The target is the HPr domain-containing protein from Robinsoniella, which may be one domain of a longer chain.

Target sequence: MVNYTIKLKSFEDIYEFVKKCNQLDCDADLICGRATVDAKSLLGVFSLDINRSLKLAINTNNPFLAERIMEPYIAA

Starting nanobody (VHH), numbered sequentially like the target: EVQLVESGGGVVQPGGSLRLSCVASRIGYRLLLTAWYRQTPGNQRDWLATIVVNGKQWYADSVKGRFTVSRDNAKNTVYLQMNSLRPEDTALYYCRDLLDDYWGQGTLVTVSS

In silico complex, binder last:
């Protein structure tokens, strides 16, 4: 299980982020405050208040691949 | 199979307003995540706005402040209110169901003096 702080700024970011999450062969959750949604769900992710801090939790055996895929969204 | 049906397009002078509507062809098909796009000849479809069934709204910078997306849950209808229309808003306007990737055939908006 790895966690990232991520930033999504626009509709395109969200749409591509969910598409990238669907490339993962494992579970991934996006956490905003007390809300948790499936990071692979467009409806779930679009329902969040993305102006708040977002945490992506990925249940992976390959954290290097997960980081490579998610790099564009990881907050510096 | 579901098709979306747009309506409310027409000819309007610059500065005018129109309200577009989007419904699903199948009774009982719920519109949960709906987006509006527009297309001019020779170009790709441009995203304008998205509305979630919970009321959350998203806008492209090009239309923010002029266009408003909304929904009427009882009528299962999504709207695009377009104000302060400009000639560059002339396009074919589509609604799209983002969950199942259904599109309408489009409604034409012409802004011309």
């Amino acid at each position: 299980m790895v966690n990232y702080t991520i930033k999504l700024k626009s509709f395109e970011d969200i749409y591509e982020f969910v598409k990238k999450c669907n490339q993962l062969d494992c579970d991934a959750d996006l956490i905003c405050g007390r809300a948790t949604v499936d990071a692979k769900s467009l409806l779930g992710v679009f329902s969040l208040d993305i102006n708040r801090s977002l945490k992506l939790a990925i249940n992976t055996n390959n954290p290097f691949l997960a980081e490579r895929i998610m790099e564009p969204y990881i907050a510096a | 199979e579901v098709q979306l049906v747009e309506s409310g397009g027409g000819v309007v002078q610059p500065g005018g307003s129109l309200r577009l509507s989007c419904v699903a062809s199948r009774i009982g098909y719920r519109l949960l995540l709906t987006a509006w796009y527009r297309q001019t000849p020779g170009n790709q479809r441009d995203w304008l706005a998205t509305i979630v069934v919970n009321g959350k709204q998203w806008y492209a910078d090009s239309v923010k402040g002029r266009f408003t997306v909304s929904r009427d849950n009882a009528k299962n209808t999504v709207y695009l209110q377009m104000n302060s229309l400009r000639p560059e808003d002339t396009a074919l306007y589509y609604c799209r169901d983002l969950l199942d990737d259904y599109w309408g055939q489009g409604t034409l908006v012409t802004v011309s003096s």

The structures and binding effects described here are all computed estimates, and only experiments could confirm them.

## Mutant 1: V53I/W58Y

This mutant changes two residues in the binder's CDR2, V53 to isoleucine and W58 to tyrosine, and it ranks worse than the parent, which here is the starting design. In the parent, W58 lies against target residues I14, F46 and I50, while V53 has no lasting contact. The mutant's pose is too uncertain to show what replaces those contacts. Tyrosine's smaller, more polar ring may cover this greasy patch less well, but the two edits come together, so neither can be blamed alone. The parent stays.

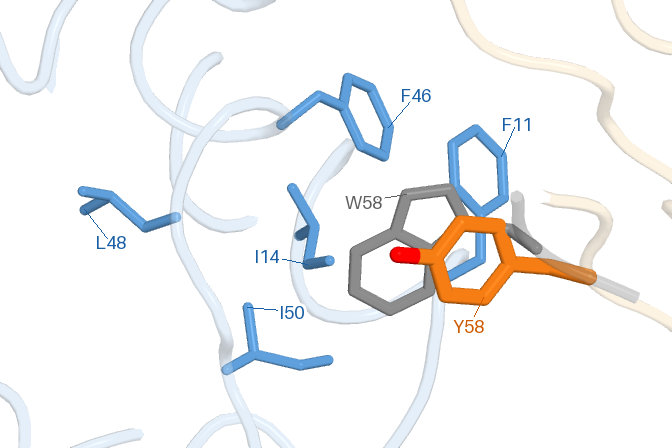
Close-up of the edit W58Y, with the old side chain in gray, the new one in orange and target residues F11, I14, F46, L48 and I50 in blue. Each close-up shows one of several predicted models, with close polar atoms joined by dashes; the text follows the consensus of the predictions, so the two can differ.

## Mutant 2: L32I/R96W

Here L32 in CDR1 becomes isoleucine and R96 in CDR3 becomes tryptophan. Predicted affinity falls, and the parent is unchanged. In the parent, L32 touches target L43, and R96 forms a hydrogen bond with target Y15. Neither new side chain can be placed with confidence. Leucine to isoleucine is a mild swap, whereas tryptophan gives up arginine's charge and much of its hydrogen-bonding ability. That makes the loss at 96 a plausible cause, though this pair cannot prove it.

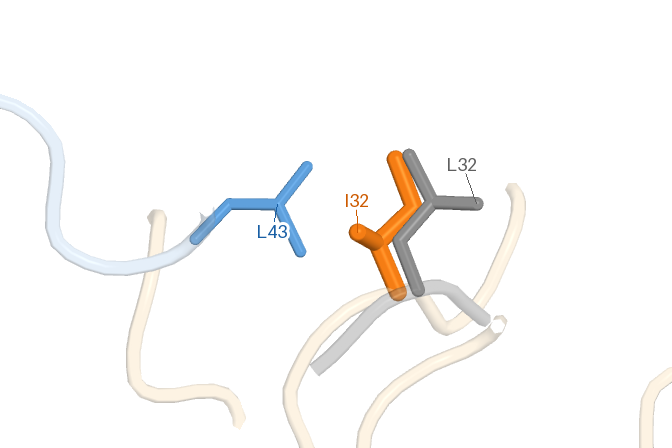
Close-up of the edit L32I beside target residue L43.

## Mutant 3: L33W

L33, in CDR1, becomes tryptophan, and this single edit is expected to reduce affinity by a large margin. The parent's L33 nestles against three target residues, L42, L43 and F46. The model gives no trustworthy position for W33, so the new contacts remain unknown. A likely reason is size: tryptophan is much bulkier than leucine and may not fit the space that leucine fills. The starting design remains the parent.

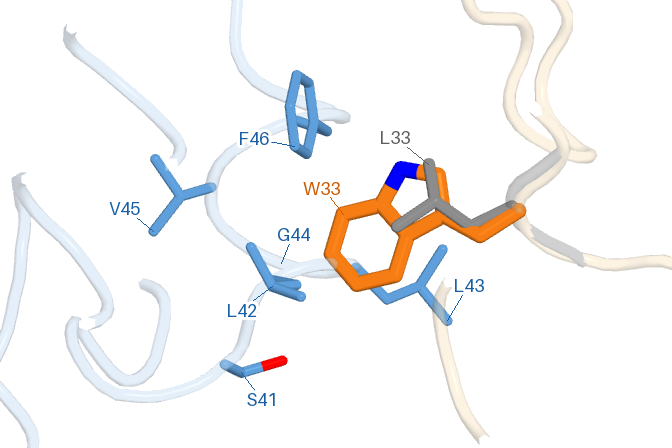
Close-up of the edit L33W, laid onto the parent's pose, with target residues S41, L42, L43, G44, V45 and F46.

## Mutant 4: K56I/L99R

K56 in CDR2 becomes isoleucine and L99 in CDR3 becomes arginine. The mutant ranks about level with the parent, so nothing is carried forward. K56 makes only slight contact with target F46 and L48, while I56 settles against target S47. At the other site, L99 touches target L43, and R99 keeps no stable contact. One contact appears as another goes, which may be why the ranking hardly moves, but the separate effects stay hidden.

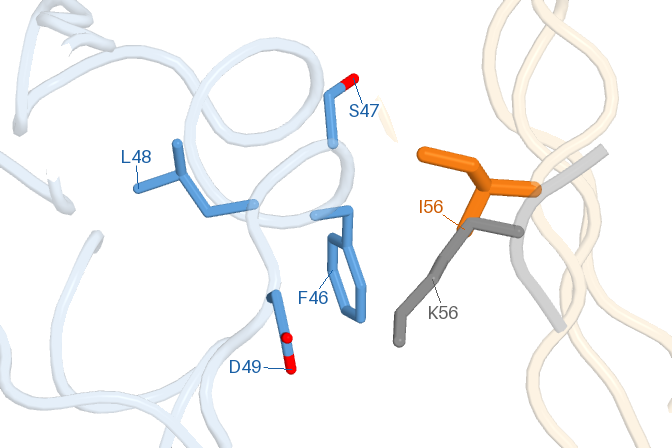
Close-up of the edit K56I near target residues F46, S47, L48 and D49.

## Mutant 5: T50L

T50, in CDR2, becomes leucine. Predicted affinity rises, and T50L becomes the new parent. Threonine 50 touches only target F11; leucine 50 reaches both F11 and F46. Neighbors on the binder also gain: K56 now rests against target S47 and L48, and the side chain of W58 forms a hydrogen bond to the backbone of F46. The probable reason is that leucine is larger and more hydrophobic than threonine, which suits a site lined by two phenylalanines.

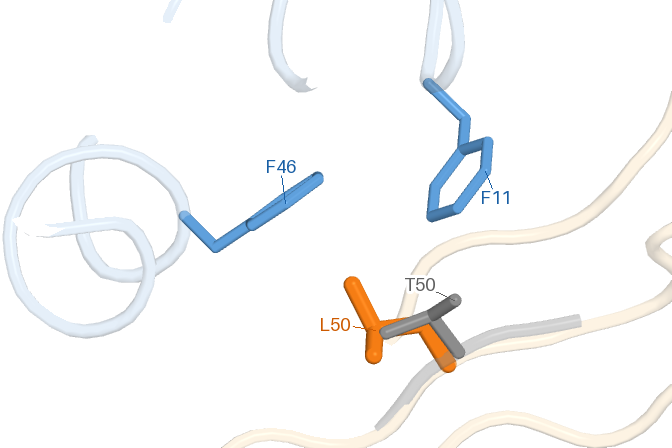
Close-up of the edit T50L between target residues F11 and F46.

## Mutant 6: R96G

In CDR3, R96 becomes glycine, and the mutant ranks worse than the T50L parent, which is kept. The arginine's hydrogen bond to target Y15 disappears, and G96 has no lasting contact to offer instead. Because this edit stands alone, the drop belongs to position 96. Glycine has no side chain with which to reach the tyrosine, so the lost polar contact is the simplest explanation.

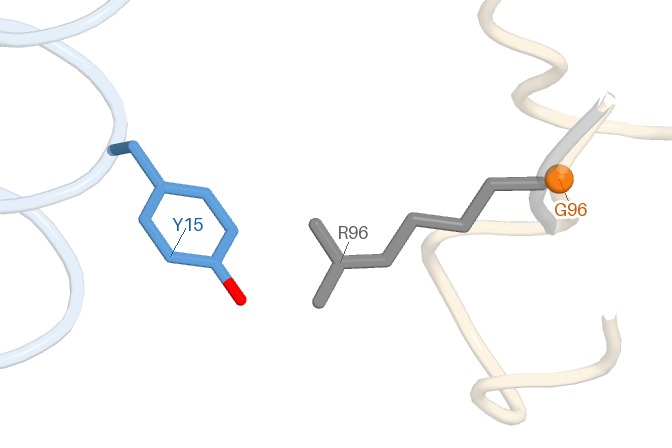
Close-up of the edit R96G beside target residue Y15.

## Mutant 7: R96G/L99Y

The same glycine at 96 is now joined by a second CDR3 edit, L99 to tyrosine. Predicted affinity falls again, and the parent holds its place. As before, the bond to target Y15 is gone. Y99 does sit more firmly against target L43 than L99, which only grazes L42 and L43 in this parent, but K56 loses its contact with target S47. The extra contact from the tyrosine evidently does not make up for the other changes, of which the missing arginine is the one already seen to hurt alone.

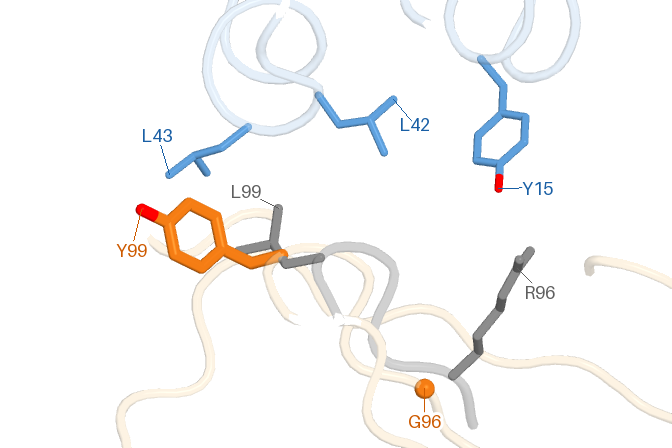
Close-up of the edits R96G and L99Y with target residues Y15, L42 and L43.

## Mutant 8: W58M/D100G

W58 in CDR2 becomes methionine and D100 in CDR3 becomes glycine. This mutant is expected to enhance affinity and becomes the parent, now carrying T50L/W58M/D100G. The tryptophan touches target I14, F46 and I50 and bonds to the backbone of F46. Methionine gives up that bond and the I50 contact, yet keeps I14 and F46 and adds F11. K56 meanwhile gains side-chain hydrogen bonds to the backbones of F46 and L48. Perhaps the slimmer, flexible methionine leaves the lysine more room. Position 100 touches nothing on the target before or after, and its share of the gain is unresolved.

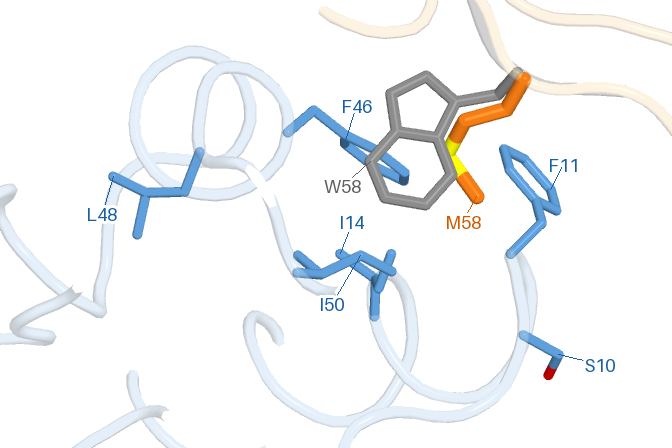
Close-up of the edit W58M with target residues S10, F11, I14, F46, L48 and I50.

## Mutant 9: L32D

L32, in CDR1, becomes aspartate, and the ranking is essentially unchanged, so the parent stays. The leucine's contact with target L43 shrinks to a graze. Swapping a hydrophobic side chain for a charged one would normally be costly in a buried spot. That it costs so little here suggests that L32 contributes only modestly and may not be deeply buried.

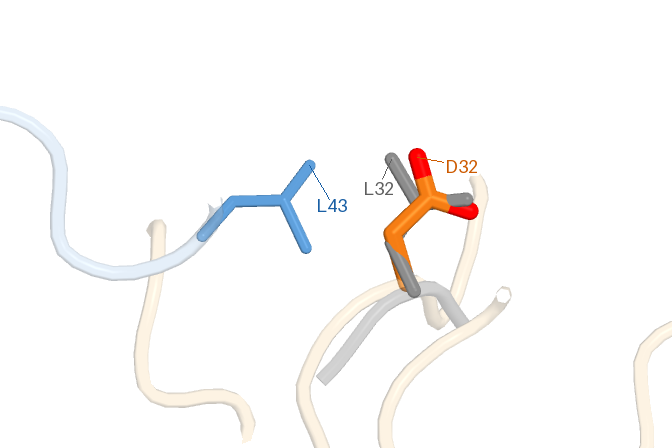
Close-up of the edit L32D beside target residue L43.

## Mutant 10: M58W

This edit puts tryptophan back at CDR2 position 58 while leaving the rest of the parent alone, and the mutant ranks worse. W58 recovers its contact with target I50 and its bond to the backbone of F46, but it loses F11. K56 also loses its hydrogen bonds to the backbones of F46 and L48. With only one residue changed, the comparison shows that methionine is favored over tryptophan in this background. The bulky ring may crowd out the lysine's bonds. M58 stays in the parent.

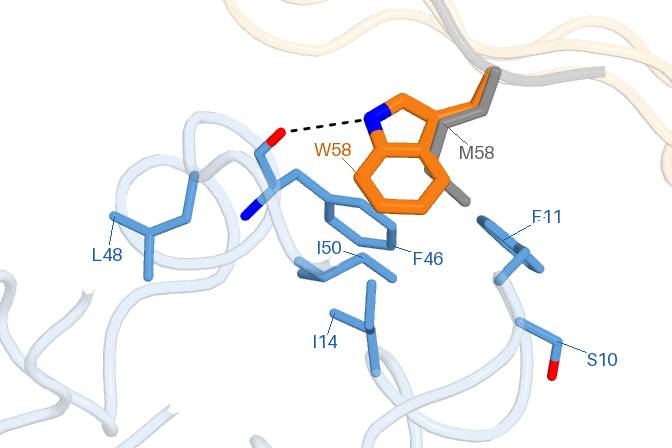
Close-up of the edit M58W with target residues S10, F11, I14, F46, L48 and I50.

## Mutant 11: L32F/V52I

L32 in CDR1 becomes phenylalanine, and V52 in CDR2 becomes isoleucine. Together they are expected to reduce affinity, and the parent is retained. F32 makes weaker contact with target L43 than the leucine does. I52 keeps target F46 but loses S47, and the unedited L33 loses its touch on L43. Both new side chains are larger than the old ones, so a small shift in fit is a reasonable guess, though the pair cannot say which edit causes it.

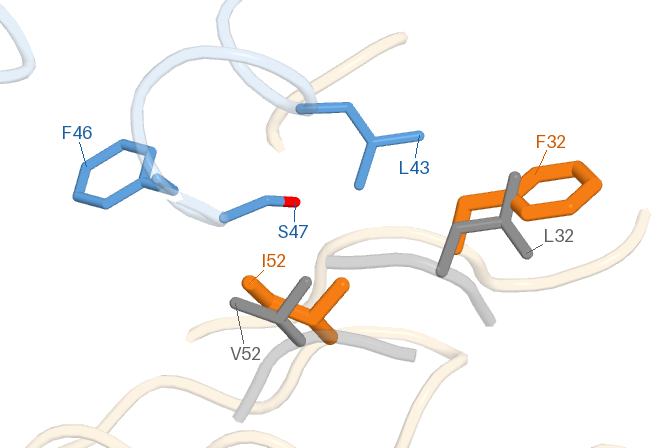
Close-up of the edits L32F and V52I with target residues L43, F46 and S47.

## Mutant 12: V53L/M58W

Two CDR2 edits come together here, V53 to leucine and M58 to tryptophan. The mutant ranks worse, and the parent does not change. V53 only brushes target L43, and L53 has no stable contact at all. At 58 the pattern of the lone M58W edit repeats: I50 and the F46 backbone bond are gained, while F11 and both K56 hydrogen bonds are lost. The tryptophan is therefore enough to account for the direction of the result, and the effect of V53L cannot be separated from it.

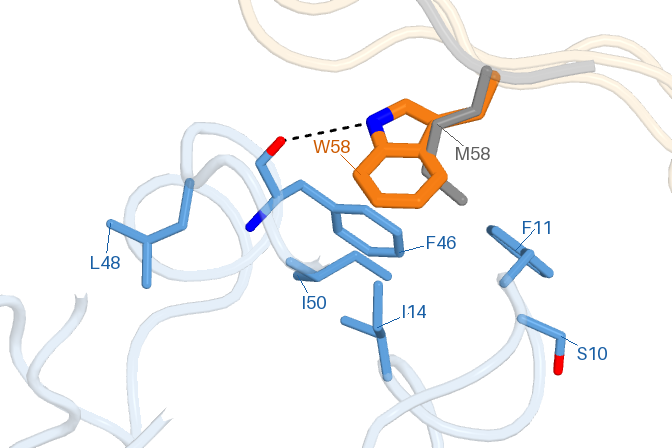
Close-up of the edit M58W, made alongside V53L, with target residues S10, F11, I14, F46, L48 and I50.

## Mutant 13: L50T

Leucine 50, in CDR2, goes back to threonine, and predicted affinity falls. The parent keeps its leucine. The contacts do not explain this by themselves, since T50 still touches both target F11 and target F46, as L50 does. A likely reason is that threonine, being smaller and more polar, buries less greasy surface against the two phenylalanines even when it meets the same residues. The result agrees with the earlier change in the opposite direction.

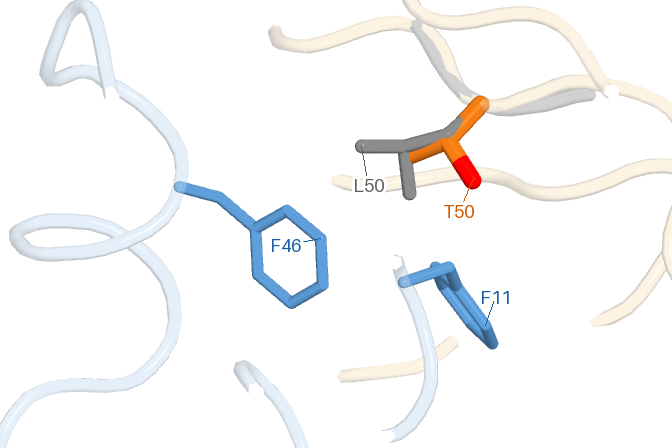
Close-up of the edit L50T between target residues F11 and F46.

## Mutant 14: L33F/N54H

L33 in CDR1 becomes phenylalanine and N54 in CDR2 becomes histidine. The mutant ranks far worse, leaving the parent in place. L33 lies against target L42, L43 and F46, whereas N54 has only a light touch on S47. No reliable pose is available for either replacement. Like tryptophan before it, phenylalanine brings a larger, flat ring to position 33, and poor fit there is a plausible cause, though N54H may also contribute.

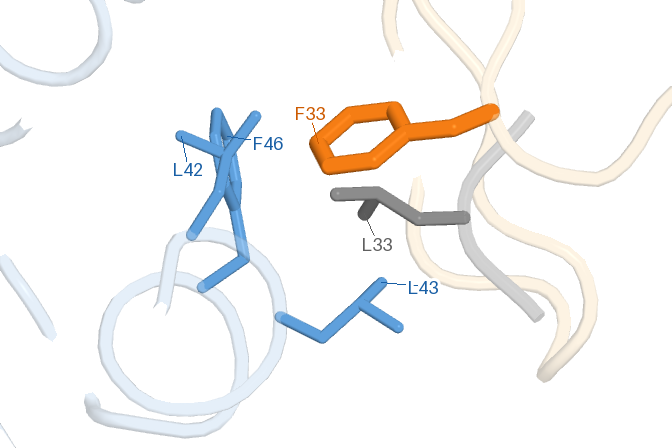
Close-up of the edit L33F with target residues L42, L43 and F46.

## Mutant 15: L32I/R96L

L32 in CDR1 becomes isoleucine and R96 in CDR3 becomes leucine, and predicted affinity falls sharply. The parent is kept. I32 still rests against target L43, so that contact survives. L96 loses the hydrogen bond to target Y15 and finds no lasting replacement, and L33 no longer touches L43. A hydrophobic leucine cannot form arginine's polar contact, which probably accounts for part of the drop, although the edits are not separated.

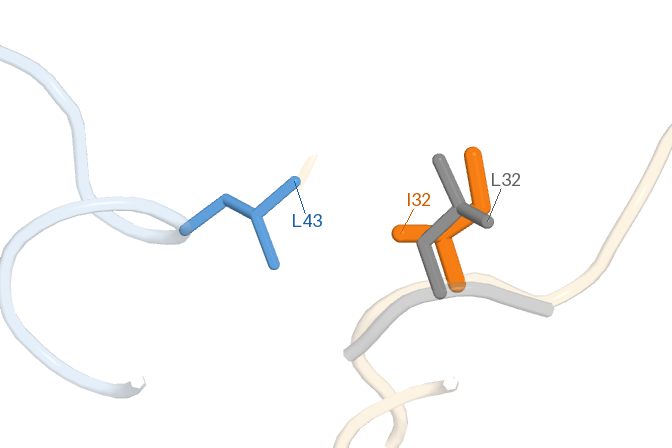
Close-up of the edit L32I beside target residue L43.

## Mutant 16: V52N

V52, in CDR2, becomes asparagine. This one edit is expected to reduce affinity greatly, and the parent remains. Valine 52 sits against target F46 and S47, but the model cannot settle where N52 goes. Asparagine is about valine's size but polar, so the likely problem is placing a polar group where a hydrophobic one meets a phenylalanine.

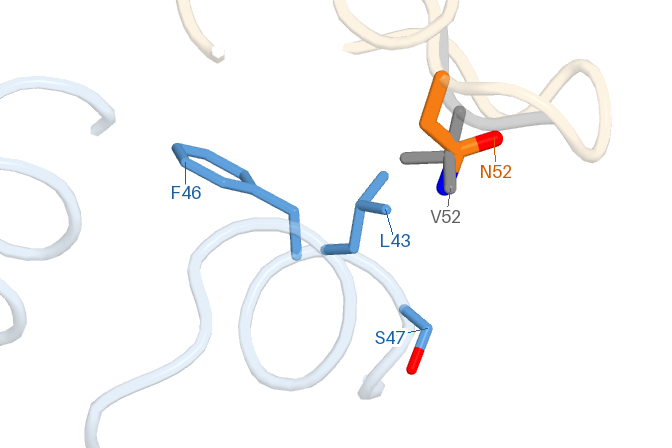
Close-up of the edit V52N with target residues L43, F46 and S47.

## Mutant 17: M58F/G100D

M58 in CDR2 becomes phenylalanine, and G100 in CDR3 returns to aspartate. The mutant ranks worse, so the parent carries on. F58 keeps target F46 and gains I50, but it loses F11 and I14, and K56 again loses its bonds to the backbones of F46 and L48. A rigid ring may fit less well here than flexible methionine. Residue 100 has no target contact in either form, so any effect of G100D is not explained by the contacts.

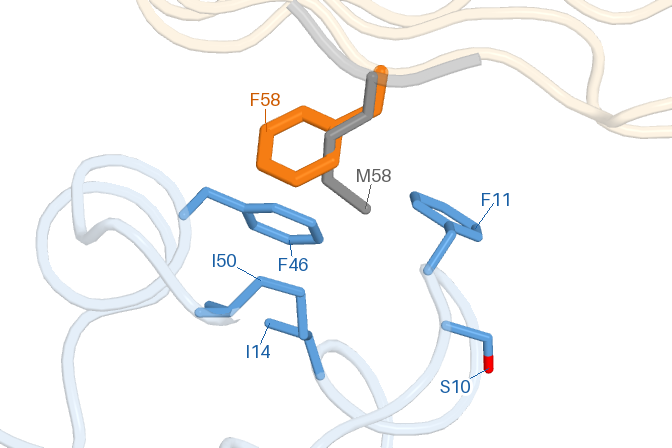
Close-up of the edit M58F with target residues S10, F11, I14, F46 and I50.

## Mutant 18: K56N/L99P

K56 in CDR2 becomes asparagine and L99 in CDR3 becomes proline. Predicted affinity rises, and both edits join the parent. K56 bonds to the backbones of target F46 and L48 and lies along S47 and L48. The N56 side chain bonds to the backbones of F46, S47 and L48, and neighboring N54 gains a bond to the backbone of S47. P99 gives up the contact with target L43. Asparagine's short polar side chain appears well suited to this stretch of exposed backbone, but the contribution of L99P is unknown.

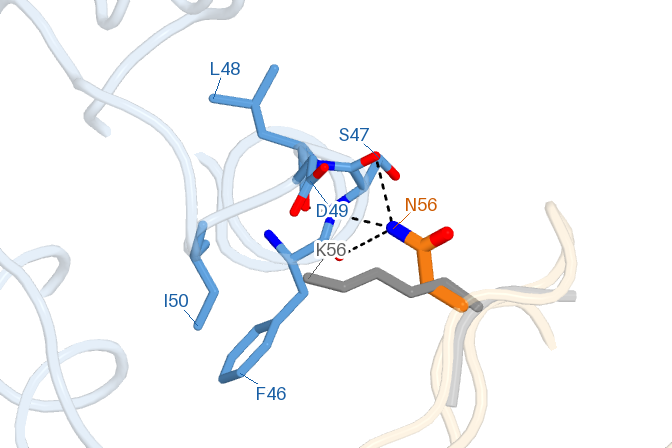
Close-up of the edit K56N with target residues F46, S47, L48, D49 and I50.

The overall best is this last mutant, which carries T50L/K56N/W58M/L99P/D100G and ranks far better than the starting design, with moderate confidence in its modelled interface.

Final design: EVQLVESGGGVVQPGGSLRLSCVASRIGYRLLLTAWYRQTPGNQRDWLALIVVNGNQMYADSVKGRFTVSRDNAKNTVYLQMNSLRPEDTALYYCRDLPGDYWGQGTLVTVSS

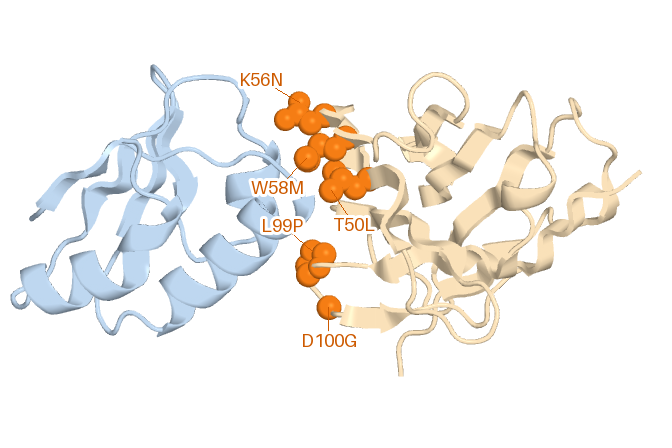
The whole final complex, with the target in pale blue, the binder in pale orange and the side chains that differ from the start as orange spheres.

## What this target wants from a binder

The predictions favor a hydrophobic core facing target F11, I14, L42, L43 and F46, with polar groups around it. At position 50, leucine is preferred to threonine in both directions of the swap. Position 33 favors leucine; tryptophan alone is heavily penalized, and phenylalanine does badly in a pair. Position 52 favors valine, with asparagine strongly disfavored and isoleucine doubtful because it was changed with L32. At 58, methionine beats tryptophan directly, while tyrosine and phenylalanine appear only in losing pairs.

The polar contacts matter too. R96 is best kept for its bond to target Y15: glycine alone lowers the ranking, and tryptophan and leucine fare poorly in combination. At 56, a side chain that bonds to the backbone from F46 to L48 looks useful, and asparagine is the leading choice, although its gain is shared with L99P.

Other positions give softer advice. L32 tolerates even aspartate, so it is a poor place to expect large gains. The contact between L99 and target L43 seems dispensable, but every edit there came with another. Positions 53 and 100 remain unresolved for the same reason. Above all, the predictions warn against large aromatic rings at 33 and 58, polar groups at 52 and the loss of arginine at 96.